Substitutions in a minibinder against a VOC domain-containing protein

Target, a VOC domain-containing protein (possibly a single domain of it): MSADATAHIRIARPSRNLRTVERFWVSGLGLDVLYRHEADGTPGQSSLLMVGWPGAHWHLELVHDPAAPLEPRPTVEDLLVIYLGEPVPDSLVEQLERHGGKRVPAHNPYWDTWGVTLRDPDGYLLVLSTRAWSNS

Starting minibinder, 75 residues: SMSSKSAIRMANAVIDLLQETPESNVKERAILEAALDALFDYIDNVPPSDEDEEDASLEFTDPSGEVREFRLRNQ

Backbone model:
Amino acid sequence: MSADATAHIRIARPSRNLRTVERFWVSGLGLDVLYRHEADGTPGQSSLLMVGWPGAHWHLELVHDPAAPLEPRPTVEDLLVIYLGEPVPDSLVEQLERHGGKRVPAHNPYWDTWGVTLRDPDGYLLVLSTRAWSNS
Amino acid sequence: SMSSKSAIRMANAVIDLLQETPESNVKERAILEAALDALFDYIDNVPPSDEDEEDASLEFTDPSGEVREFRLRNQ
């Protein structure tokens, strides 16, 4: 058996604080909470938050292990890009900034020409691209 | 009074400090998280404002019940 175009994609990242990062991705961007689990202090358990759009073939999983925490260490080229196919509303950027985000210049200026880059509360970069994209 | 723009800048500053504060500094992290909670509560309950302030400060109660002040200086 092999993966194909219908395979589901999970993107997993460490987070310093799931409550804070939930503000950005849910209240800020408008993703849904698809699943959550809070660790009860048992060794080897992590807290996690899964966010995304129901029915999509992907979701973002944010993980916090209080017993063995990993520090988020994104580079400036570690991007999650969402292609909107239209201008980025100023109100969406303002909403993200009110929920723990910060608009930042992109390392590659291509992303500033065709979109907006925001840093989440763990330092990871979201690009909202004005372009449309397909793999055809 | 504190504008929503200043509160957002303060929240970003607290987030930056949390990124620099080791998990082992439990008391320091708890204070910063309480400050962030207070800032988000303020932001959620105040209409957007374009006003800038040179300095901004937040008074909040930390988890031990102590009233503290977090200050952000404009550069």

All structures and binding outcomes here are computed predictions, and none comes from an experiment.

The target site combines helical residues, including Arg19, Thr20, Arg23 and Arg98, with loops around Arg16, Glu71, Gly100 and Pro121. On binder helix 1, Ile8 rests against target Arg98, Asn12 against Lys102, Ile15 against Gly100 and Pro121, and Gln19 against Arg16, while Asp16 forms a salt bridge with Arg119. In the following loop, binder Glu23 lies by target Pro69 and Glu71. On binder helix 2, Phe40 covers target Thr20, Arg23 and Gly100, flanked by salt bridges from Asp37 to target Arg19 and from Asp44 to target Arg23. Binder Ile43, Val46 and Pro48 gather around target Arg98.

1. E23Q raises predicted affinity over the starting design. The old glutamate touches target Pro69 but holds its negative charge close to Glu71. Glutamine keeps the Pro69 contact, lies against target Arg16 and Glu71, and hydrogen-bonds to Glu71 and the Leu70 backbone. The gain probably comes from replacing a repelling charge with a similarly sized amide that can donate hydrogen bonds. This variant becomes the current lead.

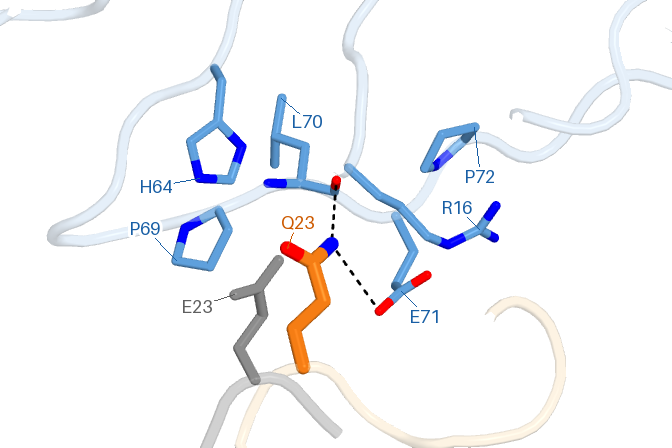
E23Q, with the old side chain in gray, the new one in orange, and target residues including Arg16, Pro69, Leu70 and Glu71 in blue. In every panel, a dashed line is a polar contact in that particular model; only those that persist from model to model count as bonds in the text.

2. Q19Y/Q23T has lower predicted affinity than the current lead. On helix 1, Tyr19 keeps the contact with target Arg16 and adds Asp122. Thr23 still hydrogen-bonds to target Glu71, but gives up the Leu70 backbone bond and the packing against Arg16 and Glu71. Threonine may be too short here, although the tyrosine could also contribute. Neither substitution is kept.

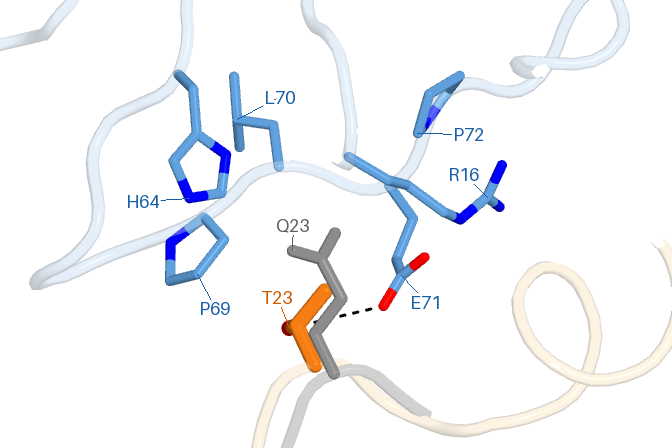
Q23T beside target Arg16, Pro69, Leu70 and Glu71.

3. With D16G/L18I, predicted affinity is about the same. Glycine removes the salt bridge from helix 1 to target Arg119, and Ile18, like the leucine, only grazes target Arg16. Elsewhere, binder Arg29 gains a salt bridge to target Glu71. The Asp16 bridge appears either dispensable or offset by such adjustments. The current lead stays.

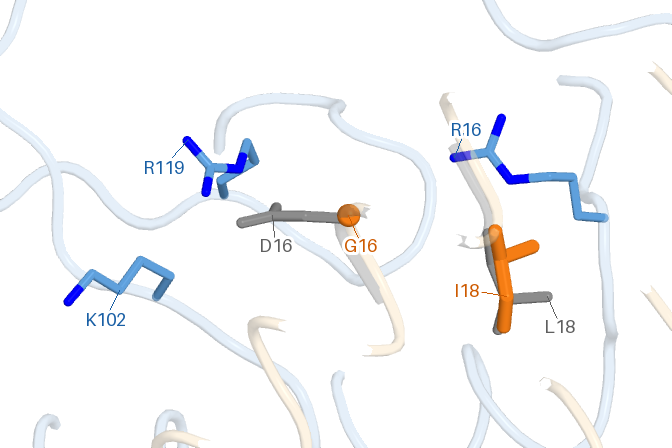
D16G/L18I with target Arg16, Lys102 and Arg119.

4. I15V/L18R gives much lower predicted affinity and is dropped. No reliable bound arrangement emerges, so only the old contacts offer clues. Valine shortens the side chain that covers target Gly100 and Pro121, and Arg18 would bring a positive charge near target Arg16. Either could be responsible.

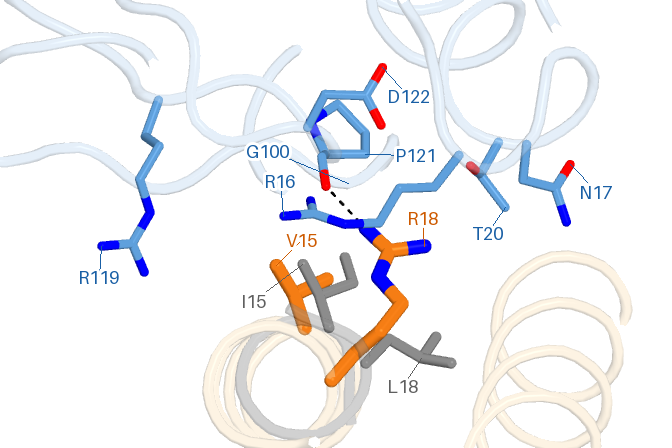
I15V/L18R near target Arg16, Gly100 and Pro121.

5. For I15R/P47L, predicted affinity is far lower, and the binder cannot be placed with confidence. Binder Pro47 has no lasting target contact, though it may shape its loop. Arg15 would put a long, charged side chain where isoleucine fits against target Gly100 and Pro121, a plausible but unisolated cause. The pair is discarded.

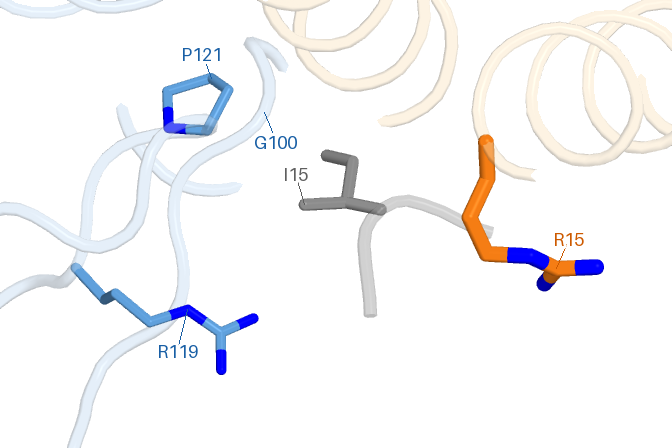
I15R laid onto the earlier design's pose, with target Gly100, Arg119 and Pro121.

6. I15Q/F40L lowers predicted affinity sharply. Gln15 trades nonpolar packing for a hydrogen bond to the target Gly100 backbone. On helix 2, Leu40 touches target Arg19, Thr20 and Arg23 but leaves His99 and Gly100, which the phenylalanine ring reaches in the current lead. Binder Gln23 also loses its hold on target Pro69 and Leu70. Thinner packing from both helices around Gly100 may explain the fall, and the variant is not kept.

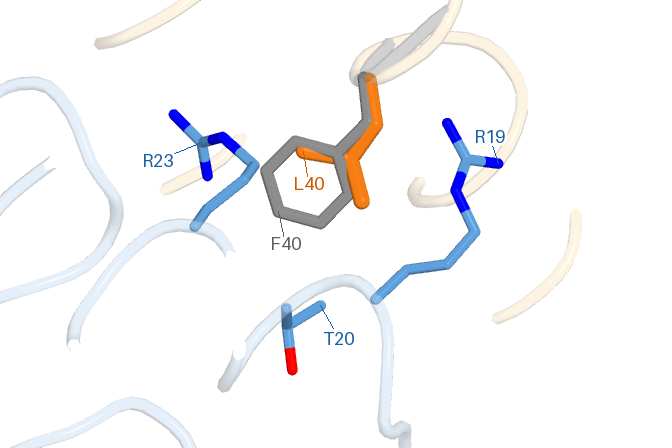
F40L, with the old binder laid onto the new pose, beside target Arg19, Thr20 and Arg23.

7. S4Y/I15Q comes out much lower in predicted affinity. Tyr4, early in helix 1, packs against and hydrogen-bonds to target Arg98, which serine hardly reaches, and Gln15 again bonds to the target Gly100 backbone. The binder shifts, however, and its Ile43 and Val46 backbones lose their hydrogen bonds to Arg98. The new contacts may come at the expense of more useful ones. The current lead is unchanged.

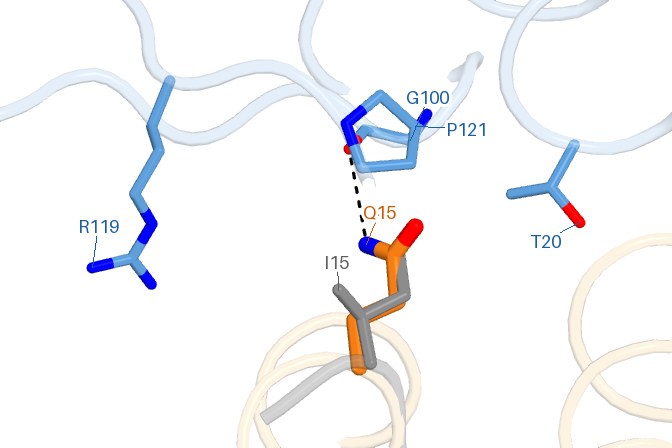
I15Q among target Thr20, Gly100, Arg119 and Pro121.

8. Q19K/F40Y brings a large drop in predicted affinity. Lys19 still lies against target Arg16 but carries its positive charge close to Arg119. Tyr40 retains target Arg23 while losing His99 and Gly100, and the binder moves on the site. Charge repulsion and a poorly accommodated hydroxyl are both reasonable suspects. Neither substitution goes forward.

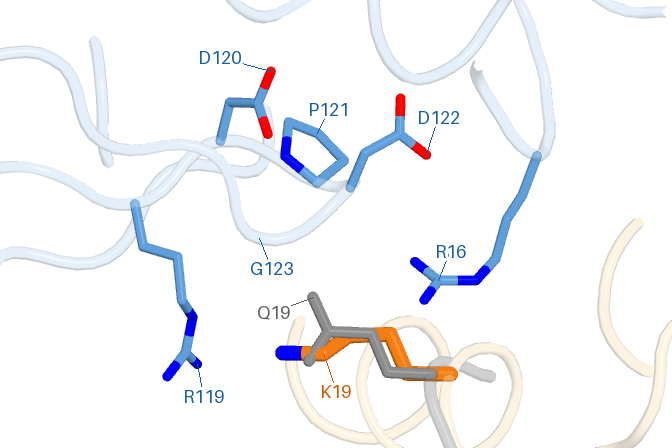
Q19K with target Arg16, Arg119, Pro121 and Asp122.

9. D37N leaves predicted affinity essentially unchanged. The salt bridge from helix 2 to target Arg19 gives way to a glancing contact from the neutral amide. Because this substitution is made alone, it suggests that the bridge adds little net benefit, as is common for charge pairs that compete with water. The current lead keeps Asp37.

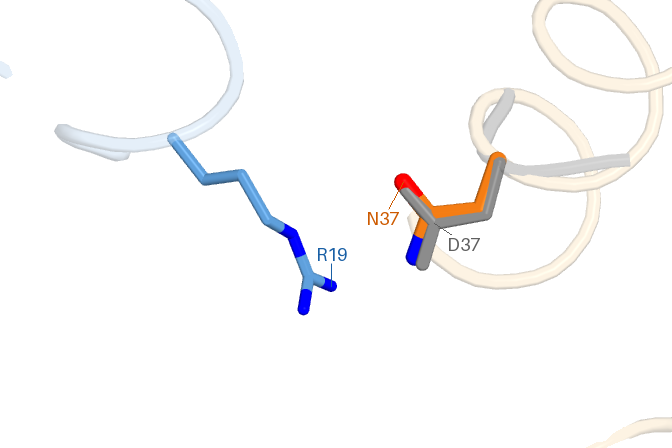
D37N next to target Arg19.

10. Under E33F/F40I, predicted affinity falls steeply, with no dependable model of the complex. Phe33 cannot make the glutamate's hydrogen bond to target Asn17, and the branched Ile40 lacks the flat ring that spans target Arg23, His99 and Gly100. The effects of these helix 2 changes cannot be separated, and both are dropped.

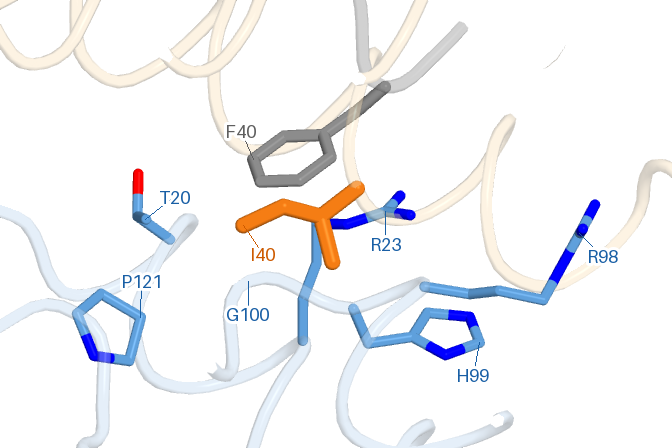
F40I laid onto the earlier design's pose, with target Thr20, Arg23, His99 and Gly100.

11. T21R/I43E has far lower predicted affinity and no convincing bound position. In the current lead, loop residue Thr21 just brushes target Glu71, whereas Ile43 meets target Arg98 with both side chain and backbone. Glutamate might seem a natural partner for arginine, but it sacrifices nonpolar packing. That loss, or an effect of Arg21 on the binder loop, may be the cause. The variant is set aside.

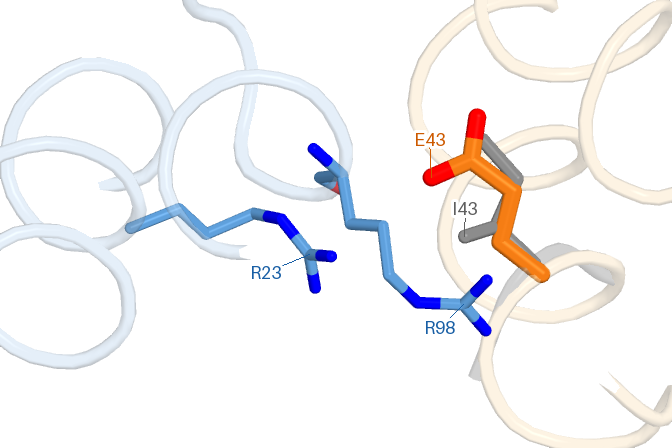
I43E laid onto the earlier design's pose, beside target Arg23 and Arg98.

12. N12Q/I15Q is about level with the current lead in predicted affinity. The longer Gln12 keeps its contact with target Lys102 and adds hydrogen bonds to Glu97 and the Gly101 backbone. Gln15 bonds to the target Gly100 backbone, and as the binder shifts, its Gln19 reaches the backbone of target Asp120 and Pro121. Glutamine at 15 is therefore tolerable in some settings. Either Gln12 compensates for it, or the partner substitutions account for much of the loss in variants 6 and 7. The pair is not adopted.

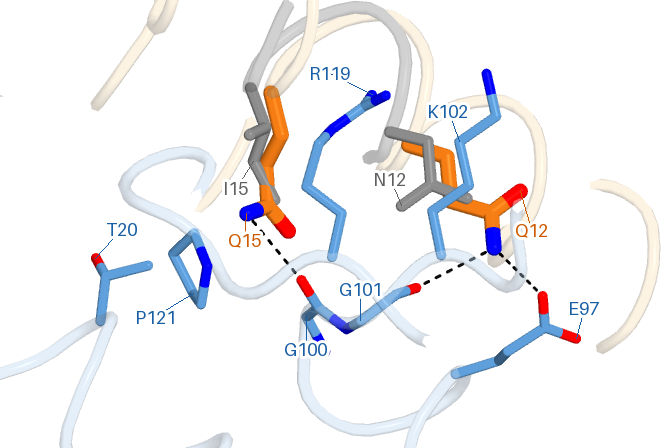
N12Q/I15Q with target Glu97, Gly100, Gly101 and Lys102.

13. L18Q makes no appreciable difference to predicted affinity. Both side chains only skim target Arg16 from helix 1. Binder Gln23 rearranges its hydrogen bonds, and binder Arg29 pairs with target Glu71. The side chain at 18 seems peripheral enough to accept a neutral polar group, and Leu18 stays.

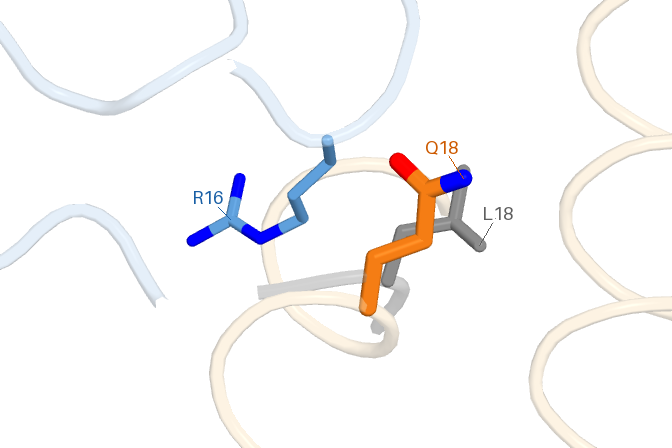
L18Q beside target Arg16.

14. With I8P/F40D, predicted affinity is much lower and the binding mode is unresolved. Proline removes the isoleucine that rests on target Glu97 and Arg98 and, lacking a backbone NH, may distort helix 1. Aspartate replaces the large ring on helix 2 with a small charged group. Either could disrupt the interface, and neither is retained.

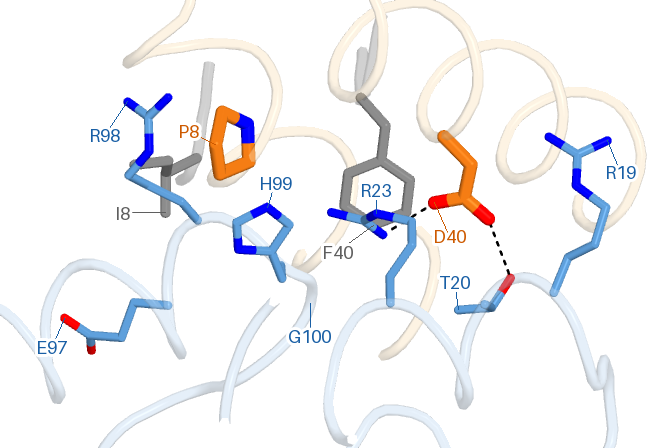
I8P/F40D with target Arg23, Glu97, Arg98, His99 and Gly100.

15. A11K/R29Q gives higher predicted affinity. Ala11 makes no stable contact, but lysine extends from helix 1 across target Gly100 and hydrogen-bonds to the Glu97 and Gly101 backbones, whose carbonyls suit its ammonium group. On helix 2, Gln29 replaces a positive charge near target Arg16 with a hydrogen bond to it. The backbones of binder Leu18 and Thr21 now bond to Arg16 too. Added reach and relieved repulsion may both help, and the pair enters the current lead.

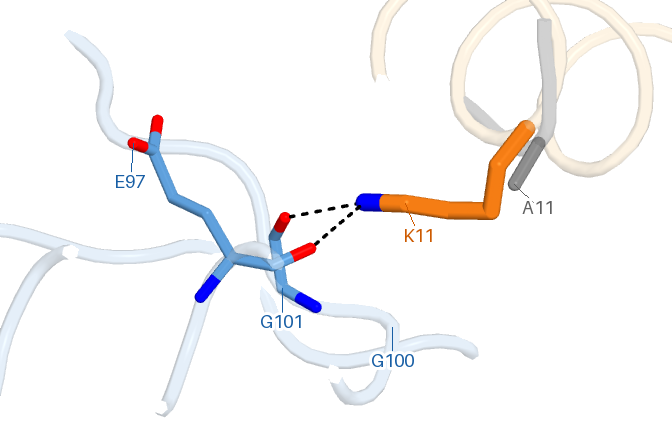
A11K with target Glu97, Gly100 and Gly101.

16. Q19L/A56V moves predicted affinity higher. Position 19 gives up a hydrogen bond to the target Pro121 backbone, and leucine instead packs against Arg119 and Asp122, whose carbon atoms can support a nonpolar neighbor. Binder Asp16 gains a salt bridge to target Lys102. Position 56, on a binder strand, has no persistent target contact before or after. Leu19 offers the more direct explanation, but an effect of Val56 on the fold is not excluded. Both are carried forward.

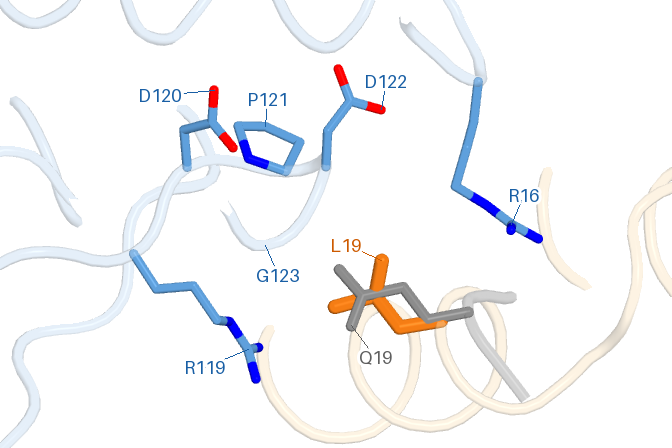
Q19L among target Arg16, Arg119, Pro121 and Asp122.

17. After K11L/P48H, predicted affinity is roughly unchanged. Leu11 loses the lysine's hydrogen bonds and makes only faint contact with target Glu97, Arg98 and Gly100. Meanwhile, loop residue His48 settles against target Glu94, and binder Leu36 against target Thr20. These gains may balance the loss, or the Lys11 bonds may matter less than they appear to. The current lead stands.

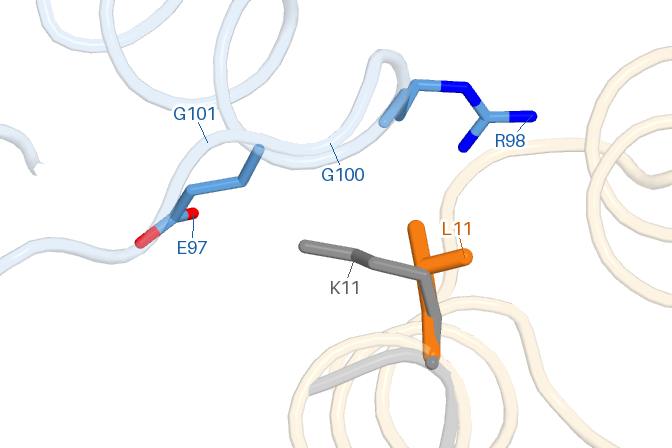
K11L near target Glu97, Arg98, Gly100 and Gly101.

18. F40D lowers predicted affinity. Asp40 forms a salt bridge with target Arg23 but abandons the ring's contacts with Thr20, His99 and Gly100. Binder Lys11 also leaves its bonds to target Glu97 and Gly101 and ends up near the like-charged Arg23. This single substitution suggests that broad packing at position 40 is worth more than an added charge pair. Phe40 is retained.

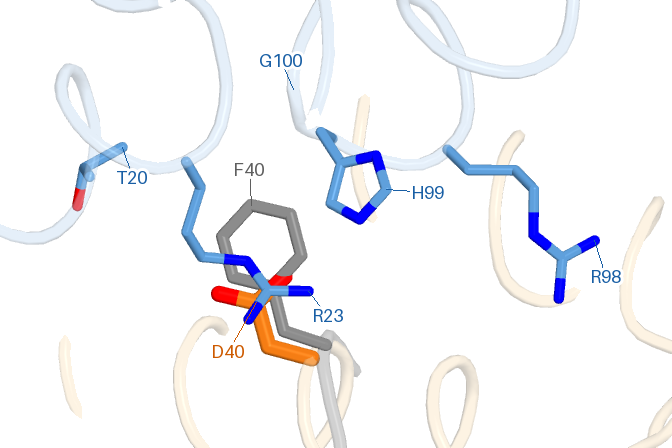
F40D with target Thr20, Arg23, His99 and Gly100.

The best design overall is variant 16, which carries A11K/Q19L/E23Q/R29Q/A56V. Its predicted affinity is much higher than that of the starting design, and its interface is modelled with confidence.

Final sequence: SMSSKSAIRMKNAVIDLLLETPQSNVKEQAILEAALDALFDYIDNVPPSDEDEEDVSLEFTDPSGEVREFRLRNQ

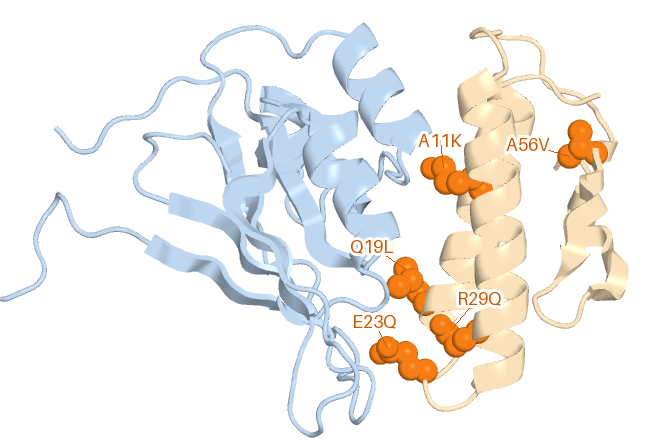
The whole final complex, with the target in pale blue, the binder in pale orange, and side chains that differ from the start as orange spheres.

The predictions favor a binder that covers the target surface around Gly100 from both helices. Phenylalanine is preferred at binder position 40, where every variant carrying a replacement fares worse, although only aspartate is tested alone. Isoleucine suits position 15, with glutamine holding level only alongside Gln12. Binder Ile8 and Ile43, with the backbones of Ile43 and Val46, hold target Arg98, and variants that disturb this group have much lower predicted affinity, though each carries more than one change.

Around that center, the clearest preference is for neutral glutamine at binder position 23, hydrogen-bonding to target Leu70 and Glu71. Lys11 reaching the target backbone, Leu19 against target Arg119 and Asp122, and an uncharged Gln29 are each favored as part of a pair. Lys11 can be exchanged for leucine when His48 is present, and the Gln29 bond is not among the final design's steady contacts. Binder Asp16, Asp37 and Asp44 complement the target's basic residues, but the bridges from 16 and 37 can each be lost with little predicted cost, and Asp44 is untested. The predictions argue against placing like charges near target Glu71, Arg16 or Arg119, and against trading the central nonpolar packing for charged side chains.